# Side-chain substitutions in a minibinder for a DUF1659 protein

The target was a DUF1659 domain-containing protein from Lactobacillus.

Target sequence: MAQTAELVGRKAKFVMGTKLVKGGQYNFTLQNLKEDATPDNVYAIGEALAEVFDASCDEIYTVDDSRVISQD

Starting minibinder: MLVPAKFLKSGNVLFVFLDDKDRTLYLNLLNKDGKPLLPGTIEIEKDFDIEYAKALMRKNAKSYKEAYEKYGDKAIEYYEEMQ

Here is the predicted structure of the unmutated complex.
Amino acid sequence: MAQTAELVGRKAKFVMGTKLVKGGQYNFTLQNLKEDATPDNVYAIGEALAEVFDASCDEIYTVDDSRVISQD
Amino acid sequence: MLVPAKFLKSGNVLFVFLDDKDRTLYLNLLNKDGKPLLPGTIEIEKDFDIEYAKALMRKNAKSYKEAYEKYGDKAIEYYEEMQ
């Protein structure tokens, strides 16, 4: 009996330095990141958000959510 | 609904749509040929200064109206399908 992981969701988290919030740091969380999205794609989004909102994109994470399933 | 467009240094184009009603940013990143690379949504939390965000979007997207005219239909297709 073999176990596998099934990707069930992806998100990207952008840790932004910004005046849009009181503490100066806000996480933009991009929901429903496509499975085939590349790090270059995600980086481009973070850069764009920084430019649009006069912010800095300080850290970028992807979060992959996978379910462990049995083949049998 | 506010629909800015911004050309990026890479040559890619980001369309950002802020929907005040549901407090959501709708994104669509296109390459310079208009092909969608990465659509997505970001939910805005309560402590976020949404009026300041709208002011920044208007300021920073104003110079890119031409991109909206060229690629705007493709960029907002994703948002309209989510309605």

Every structure and binding effect described here was computed, and none was measured.

1. The binder substitutions I42L and E45L gave a variant that ranked far lower than the starting design. Binder I42 had rested against target F28, T29, L30 and L49, while binder E45 lay along target Y26 and made a backbone hydrogen bond to it. Leucine branches farther from the backbone than isoleucine and may have fitted that hydrophobic patch poorly. The variant could not be placed reliably on the target, however, and either substitution could have been responsible.

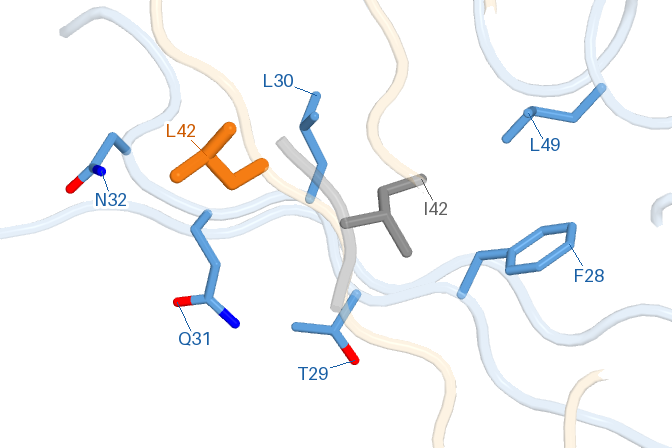
I42L near target F28, T29, L30 and L49, with the variant laid onto the earlier pose; in close-ups the old side chain is gray, the new one orange and the target blue. These views use one predicted model apiece and draw its polar contacts as dashes; the text goes by what most predictions agree on, which may be fewer bonds.

2. Combining N12P, L38K and I42L was also predicted to be very damaging, and it left the binding geometry uncertain. Binder N12 had only grazed target A44, but binder L38 had nestled among target L33, A37, N41 and I45. Lysine would bring a charge into that largely nonpolar site, and proline removes a backbone hydrogen-bond donor. Either was a plausible cost, as was the repeated I42L.

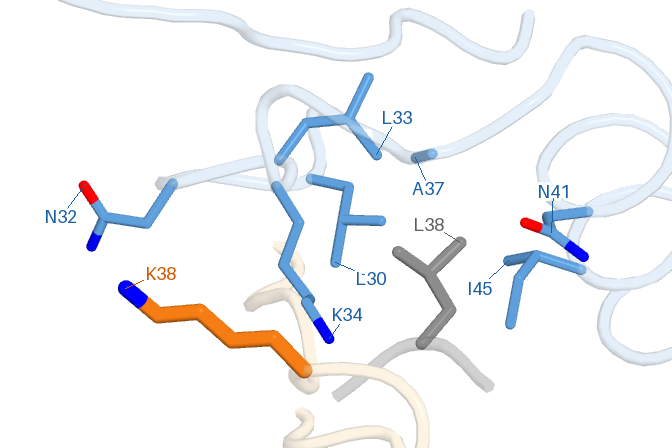
L38K near target L33, A37, N41 and I45, with the variant laid onto the earlier pose.

3. With N12M, L38E and L56F, predicted binding was weaker than at the start. Binder L56 had lain on a helix against target F53 and D54, where a rigid ring might be hard to accommodate. Glutamate at binder position 38 suggested the same mismatch as lysine, a charge among nonpolar neighbors. No dependable pose emerged to check either idea.

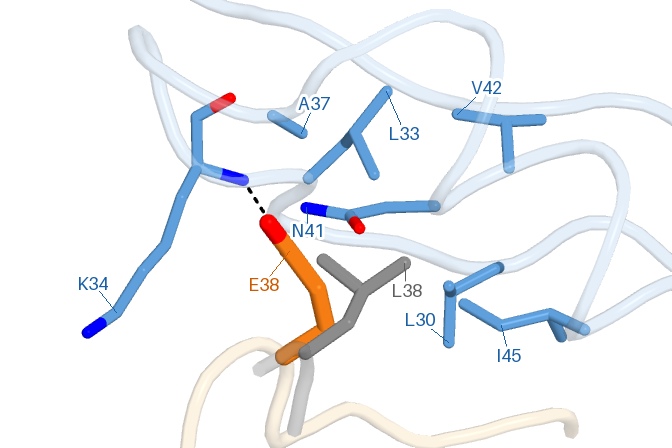
L38E with target L33, A37, N41 and I45.

4. The variant carrying K6V, L8M and A53G ranked higher and became the running best. Binder K6 had touched target E51; valine kept that contact and added target A48. Binder position 8 shifted its contact from target A48 to A44. Binder G53 retained only a faint touch on target F53 and none on L20, and binder D49 also stopped resting against target L20. Better nonpolar coverage of the target's helical alanines may have outweighed these losses, though no substitution was tested alone.

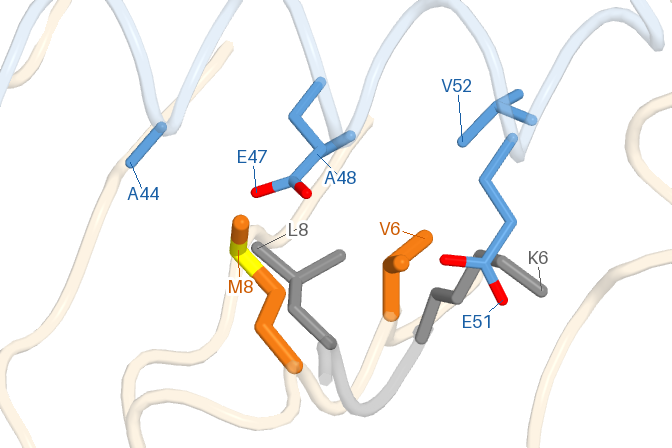
K6V and L8M with target A44, A48 and E51.

5. L25M, T41H and E45I together ranked worse than the running best. Binder M25 added target L49 to its contacts with F28 and F53. Binder H41 kept the backbone hydrogen bond to target Q31 and also leaned against that residue. Binder I45 gained a similar contact with target Y26, to which binder E43 now made a backbone hydrogen bond. These added contacts did not explain the decline.

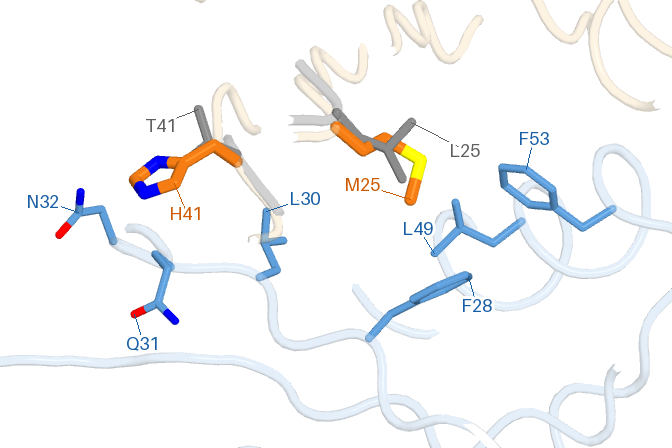
T41H and L25M with target F28, Q31, L49 and F53.

6. The pair L25F and F48I was predicted to bind much more weakly, with no trustworthy pose. Binder F48 had reached from a loop to target L20, Y26, F28 and F53, and binder L25 had shared the two target phenylalanines. Moving the ring from position 48 to 25 may have left a gap in one part of this aromatic cluster and crowded another.

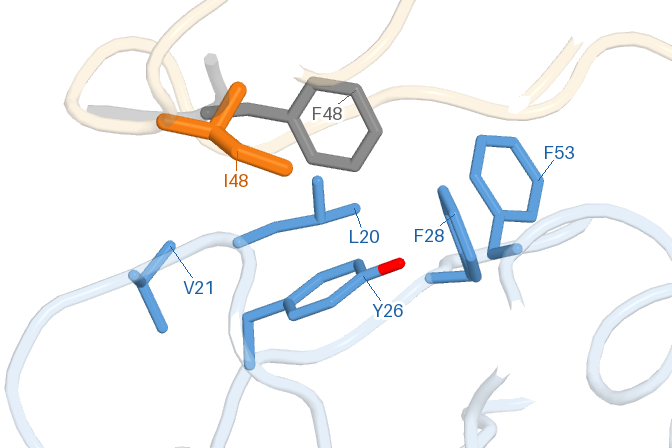
F48I with target L20, Y26, F28 and F53.

7. A large drop in rank followed L29V, E45M and L56V. In the running best, binder L29 touched target N41, binder E45 made its backbone hydrogen bond to target Y26, and binder L56 met target F53 and D54. Valine is shorter than leucine and less favorable in a helix, so lost reach or a disturbed helix could have contributed. The modelled complex was too uncertain to tell.

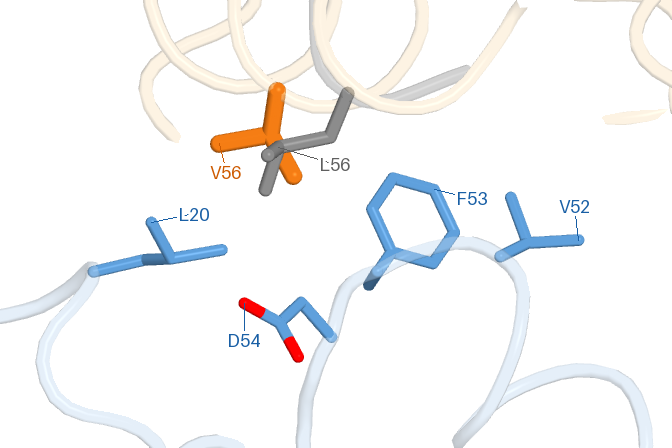
L56V with target L20, F53 and D54.

8. T41E with the reversion G53A was predicted to be tolerated, ranking about level with the running best, which stayed in place. Binder E41 preserved the hydrogen bond to target Q31, as expected for a bond between backbones. Binder A53 recovered its contacts with target L20 and F53, and binder D49 again rested against target L20. This hinted that glycine had not driven the gain in variant 4, although T41E could have masked an effect.

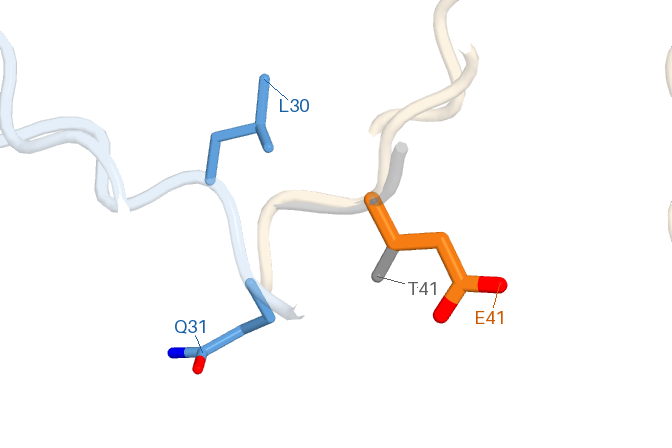
T41E with target L30 and Q31.

9. E45K and Y52A produced a variant predicted to bind more tightly, and both were carried forward. Binder K45 kept the backbone hydrogen bond to target Y26 and also lay against that residue, as lysine's long hydrocarbon stem allows. Binder A52 only brushed target L20, where the tyrosine had made fuller contact. Elsewhere, binder L27 reached target I45 and binder D47 reached target V21 and Y26, while binder L25 lost target F28. The smaller residue may have let the neighboring loop settle, or a positive charge may have suited this acidic target.

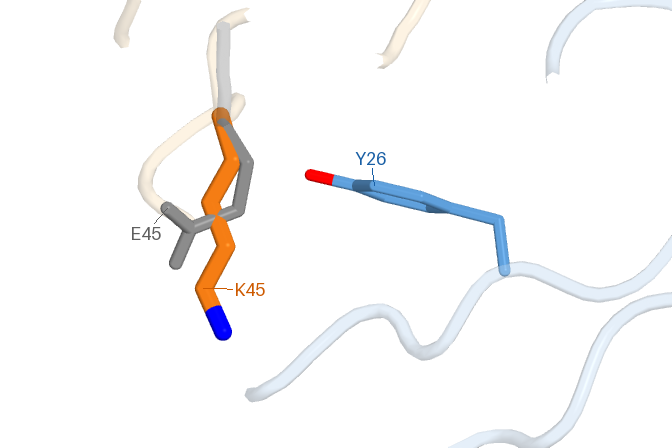
E45K with target Y26.

10. Predicted binding was far weaker with F48E and L56Y, and the variant had no convincing placement. Glutamate put a charge where binder F48 had sat among target L20, Y26, F28 and F53, a likely penalty. Tyrosine added bulk where binder L56 had met target L20, F53 and D54. Phenylalanine, valine and tyrosine at position 56 had all appeared in poorer variants, suggesting a preference for leucine's shape, though other substitutions always accompanied them.

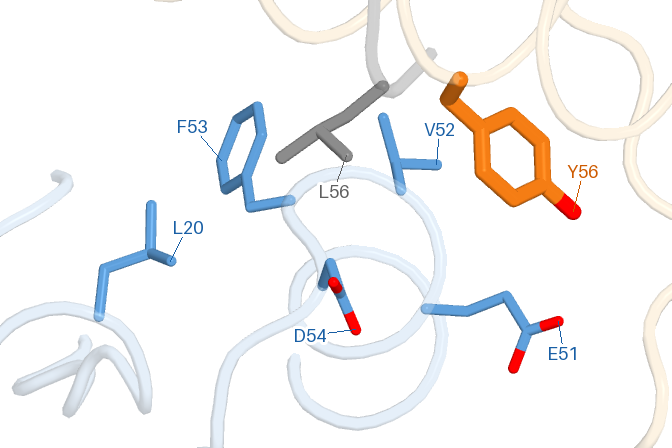
L56Y with target L20, F53 and D54.

11. The set L29Q, L37M and K45Q ranked lower. Binder L29 had by then come to cover target N41, A44 and I45, whereas the polar glutamine just skimmed I45. Binder M37 lost the backbone hydrogen bond that leucine had made to target K34, while binder Q45 kept both interactions with target Y26. Neighboring contacts shifted in both directions, with binder L27 losing target I45 and binder L38 losing target L33. A looser hold on this nonpolar region was a reasonable explanation.

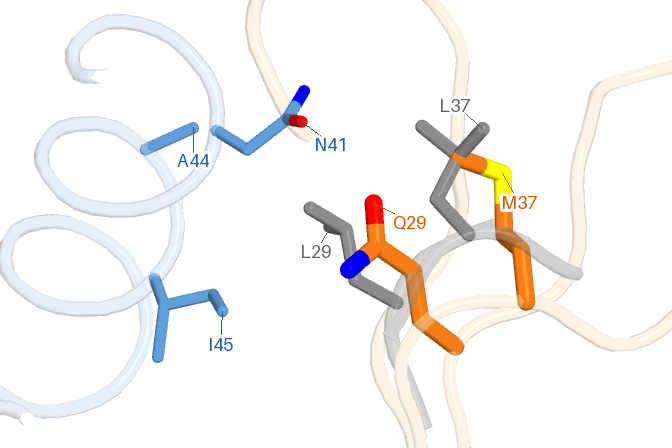
L29Q and L37M with target N41, A44 and I45.

12. L29F, A52K and M57I were jointly predicted to be damaging. Binder F29 kept target A44 and I45 but lost N41. Binder K52 restored contact with target L20, and binder I57 touched target V52 and F53 just as methionine had. Binder V6, L27 and L38 lost target A48, I45 and A37, respectively, which suggested that the ring might have nudged the binder's strands away from the target's helical surface.

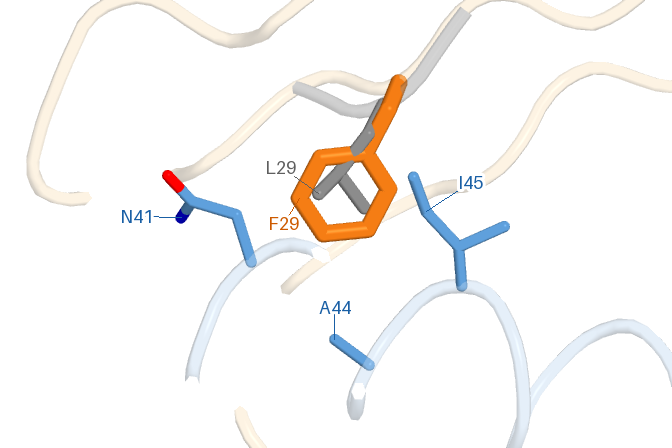
L29F with target N41, A44 and I45.

13. Introducing L18F and S63P gave stronger predicted binding and a new running best. Neither binder position made lasting contact with the target before or after, so the contacts offered no explanation. Phenylalanine on a strand might have filled space within the binder, and proline might have stiffened its loop, but both ideas were conjecture.

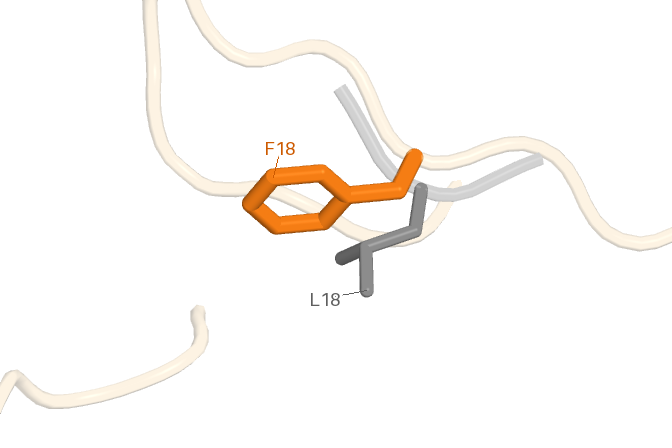
L18F, with no target residue close enough to be drawn.

14. The variant with L29Y and M82Q ranked worse than the running best. Like phenylalanine, tyrosine at binder position 29 kept target A44 and I45 and gave up N41. Binder M8 gained a contact with target E47, and binder position 82 remained away from the interface. The ring was the more obvious suspect, although variant 13 had shown that positions without target contacts could matter.

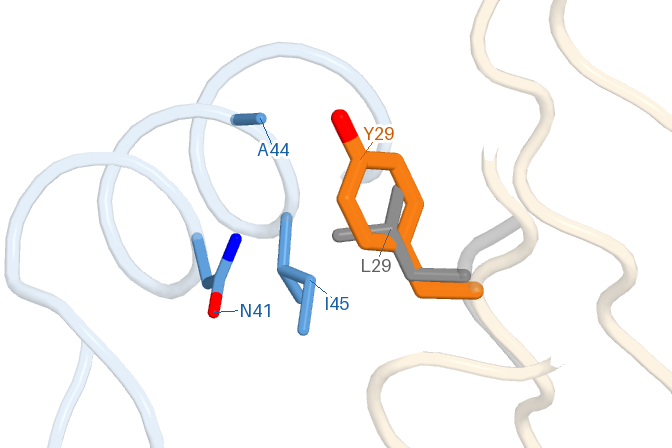
L29Y with target N41, A44 and I45.

15. When L29Y was joined by S10D and E43K, the variant was again predicted to bind more weakly. Binder position 10 had no persistent target contact with either side chain, and binder position 43 only grazed target Y26 and T29 with either charge. The clear difference at the interface was once more the loss of target N41 by binder Y29.

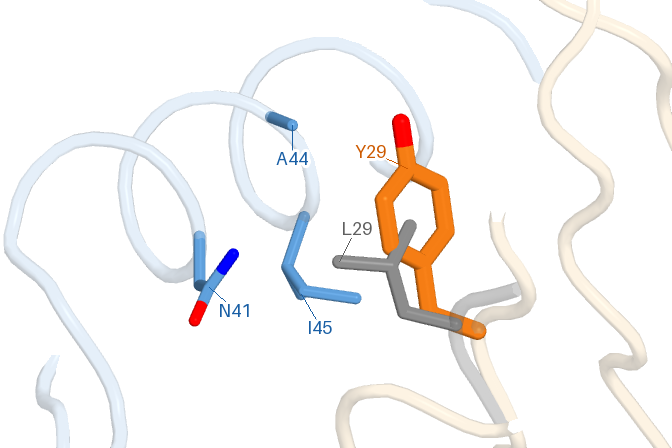
L29Y beside target N41, A44 and I45.

16. L29Y, L38I and A55S ranked lower as well. Binder Y29 again missed target N41. Binder I38 held target L33, A37, N41 and I45 but lost K34, and binder position 55 stayed clear of the target. With tyrosine faring poorly alongside different partners, and phenylalanine, glutamine and valine also appearing only in poorer variants, leucine seemed the best fit among the residues tried at position 29.

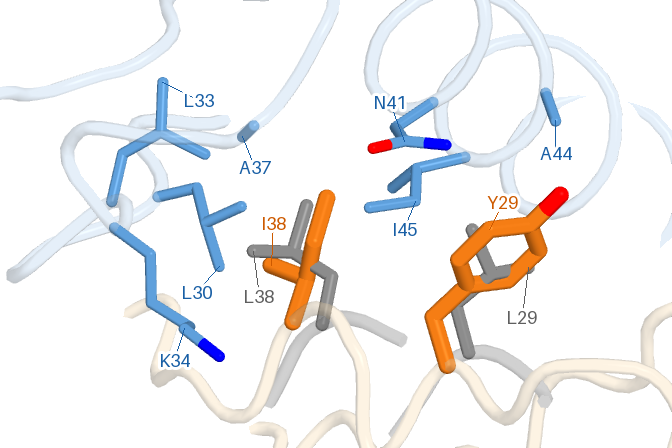
L38I and L29Y with target L33, K34, A37, N41, A44 and I45.

The best design overall was variant 13, carrying K6V, L8M, L18F, E45K, Y52A, A53G and S63P. It ranked far higher than the starting design, and its interface was predicted with confidence.

Final minibinder: MLVPAVFMKSGNVLFVFFDDKDRTLYLNLLNKDGKPLLPGTIEIKKDFDIEAGKALMRKNAKPYKEAYEKYGDKAIEYYEEMQ

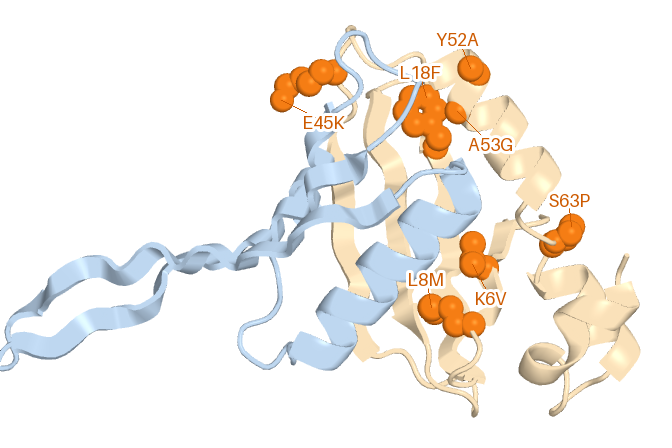
The whole final complex, with the target pale blue, the binder pale orange and side chains that differ from the start as orange spheres.

For this target, the predictions favored nonpolar side chains of well-matched shape. Along the target's helical surface, these were binder V6, M8 and L14 over target A44 and A48, binder L29 against target N41, A44 and I45, and binder L38 among target L33, K34, A37, N41 and I45. Around the target's aromatic cluster, they were binder I42 against target F28, T29 and L30, a phenylalanine at binder position 48 against target L20, Y26, F28 and F53, and binder L25, L56 and M57 beside target F53.

Polar interactions completed the modelled interface. Binder T41, K45 and D49 made backbone hydrogen bonds to target Q31, Y26 and L20, respectively, and the first two bonds survived several different side chains. Binder K59 formed a salt bridge with target D54, and binder N60 hydrogen-bonded to target D54 and the backbone of E51 and V52, though neither binder position was varied.

The predictions also favored lysine at binder position 45 paired with alanine at 52, and phenylalanine at 18 paired with proline at 63. They disfavored variants with charges at binder positions 38 or 48, aromatic rings at 25, 29 or 56, shorter or polar replacements for L29, valine at 56, or swaps between leucine and isoleucine at 38 and 42. Because substitutions always came in groups, these preferences were best supported where they recurred, above all for leucine at binder position 29.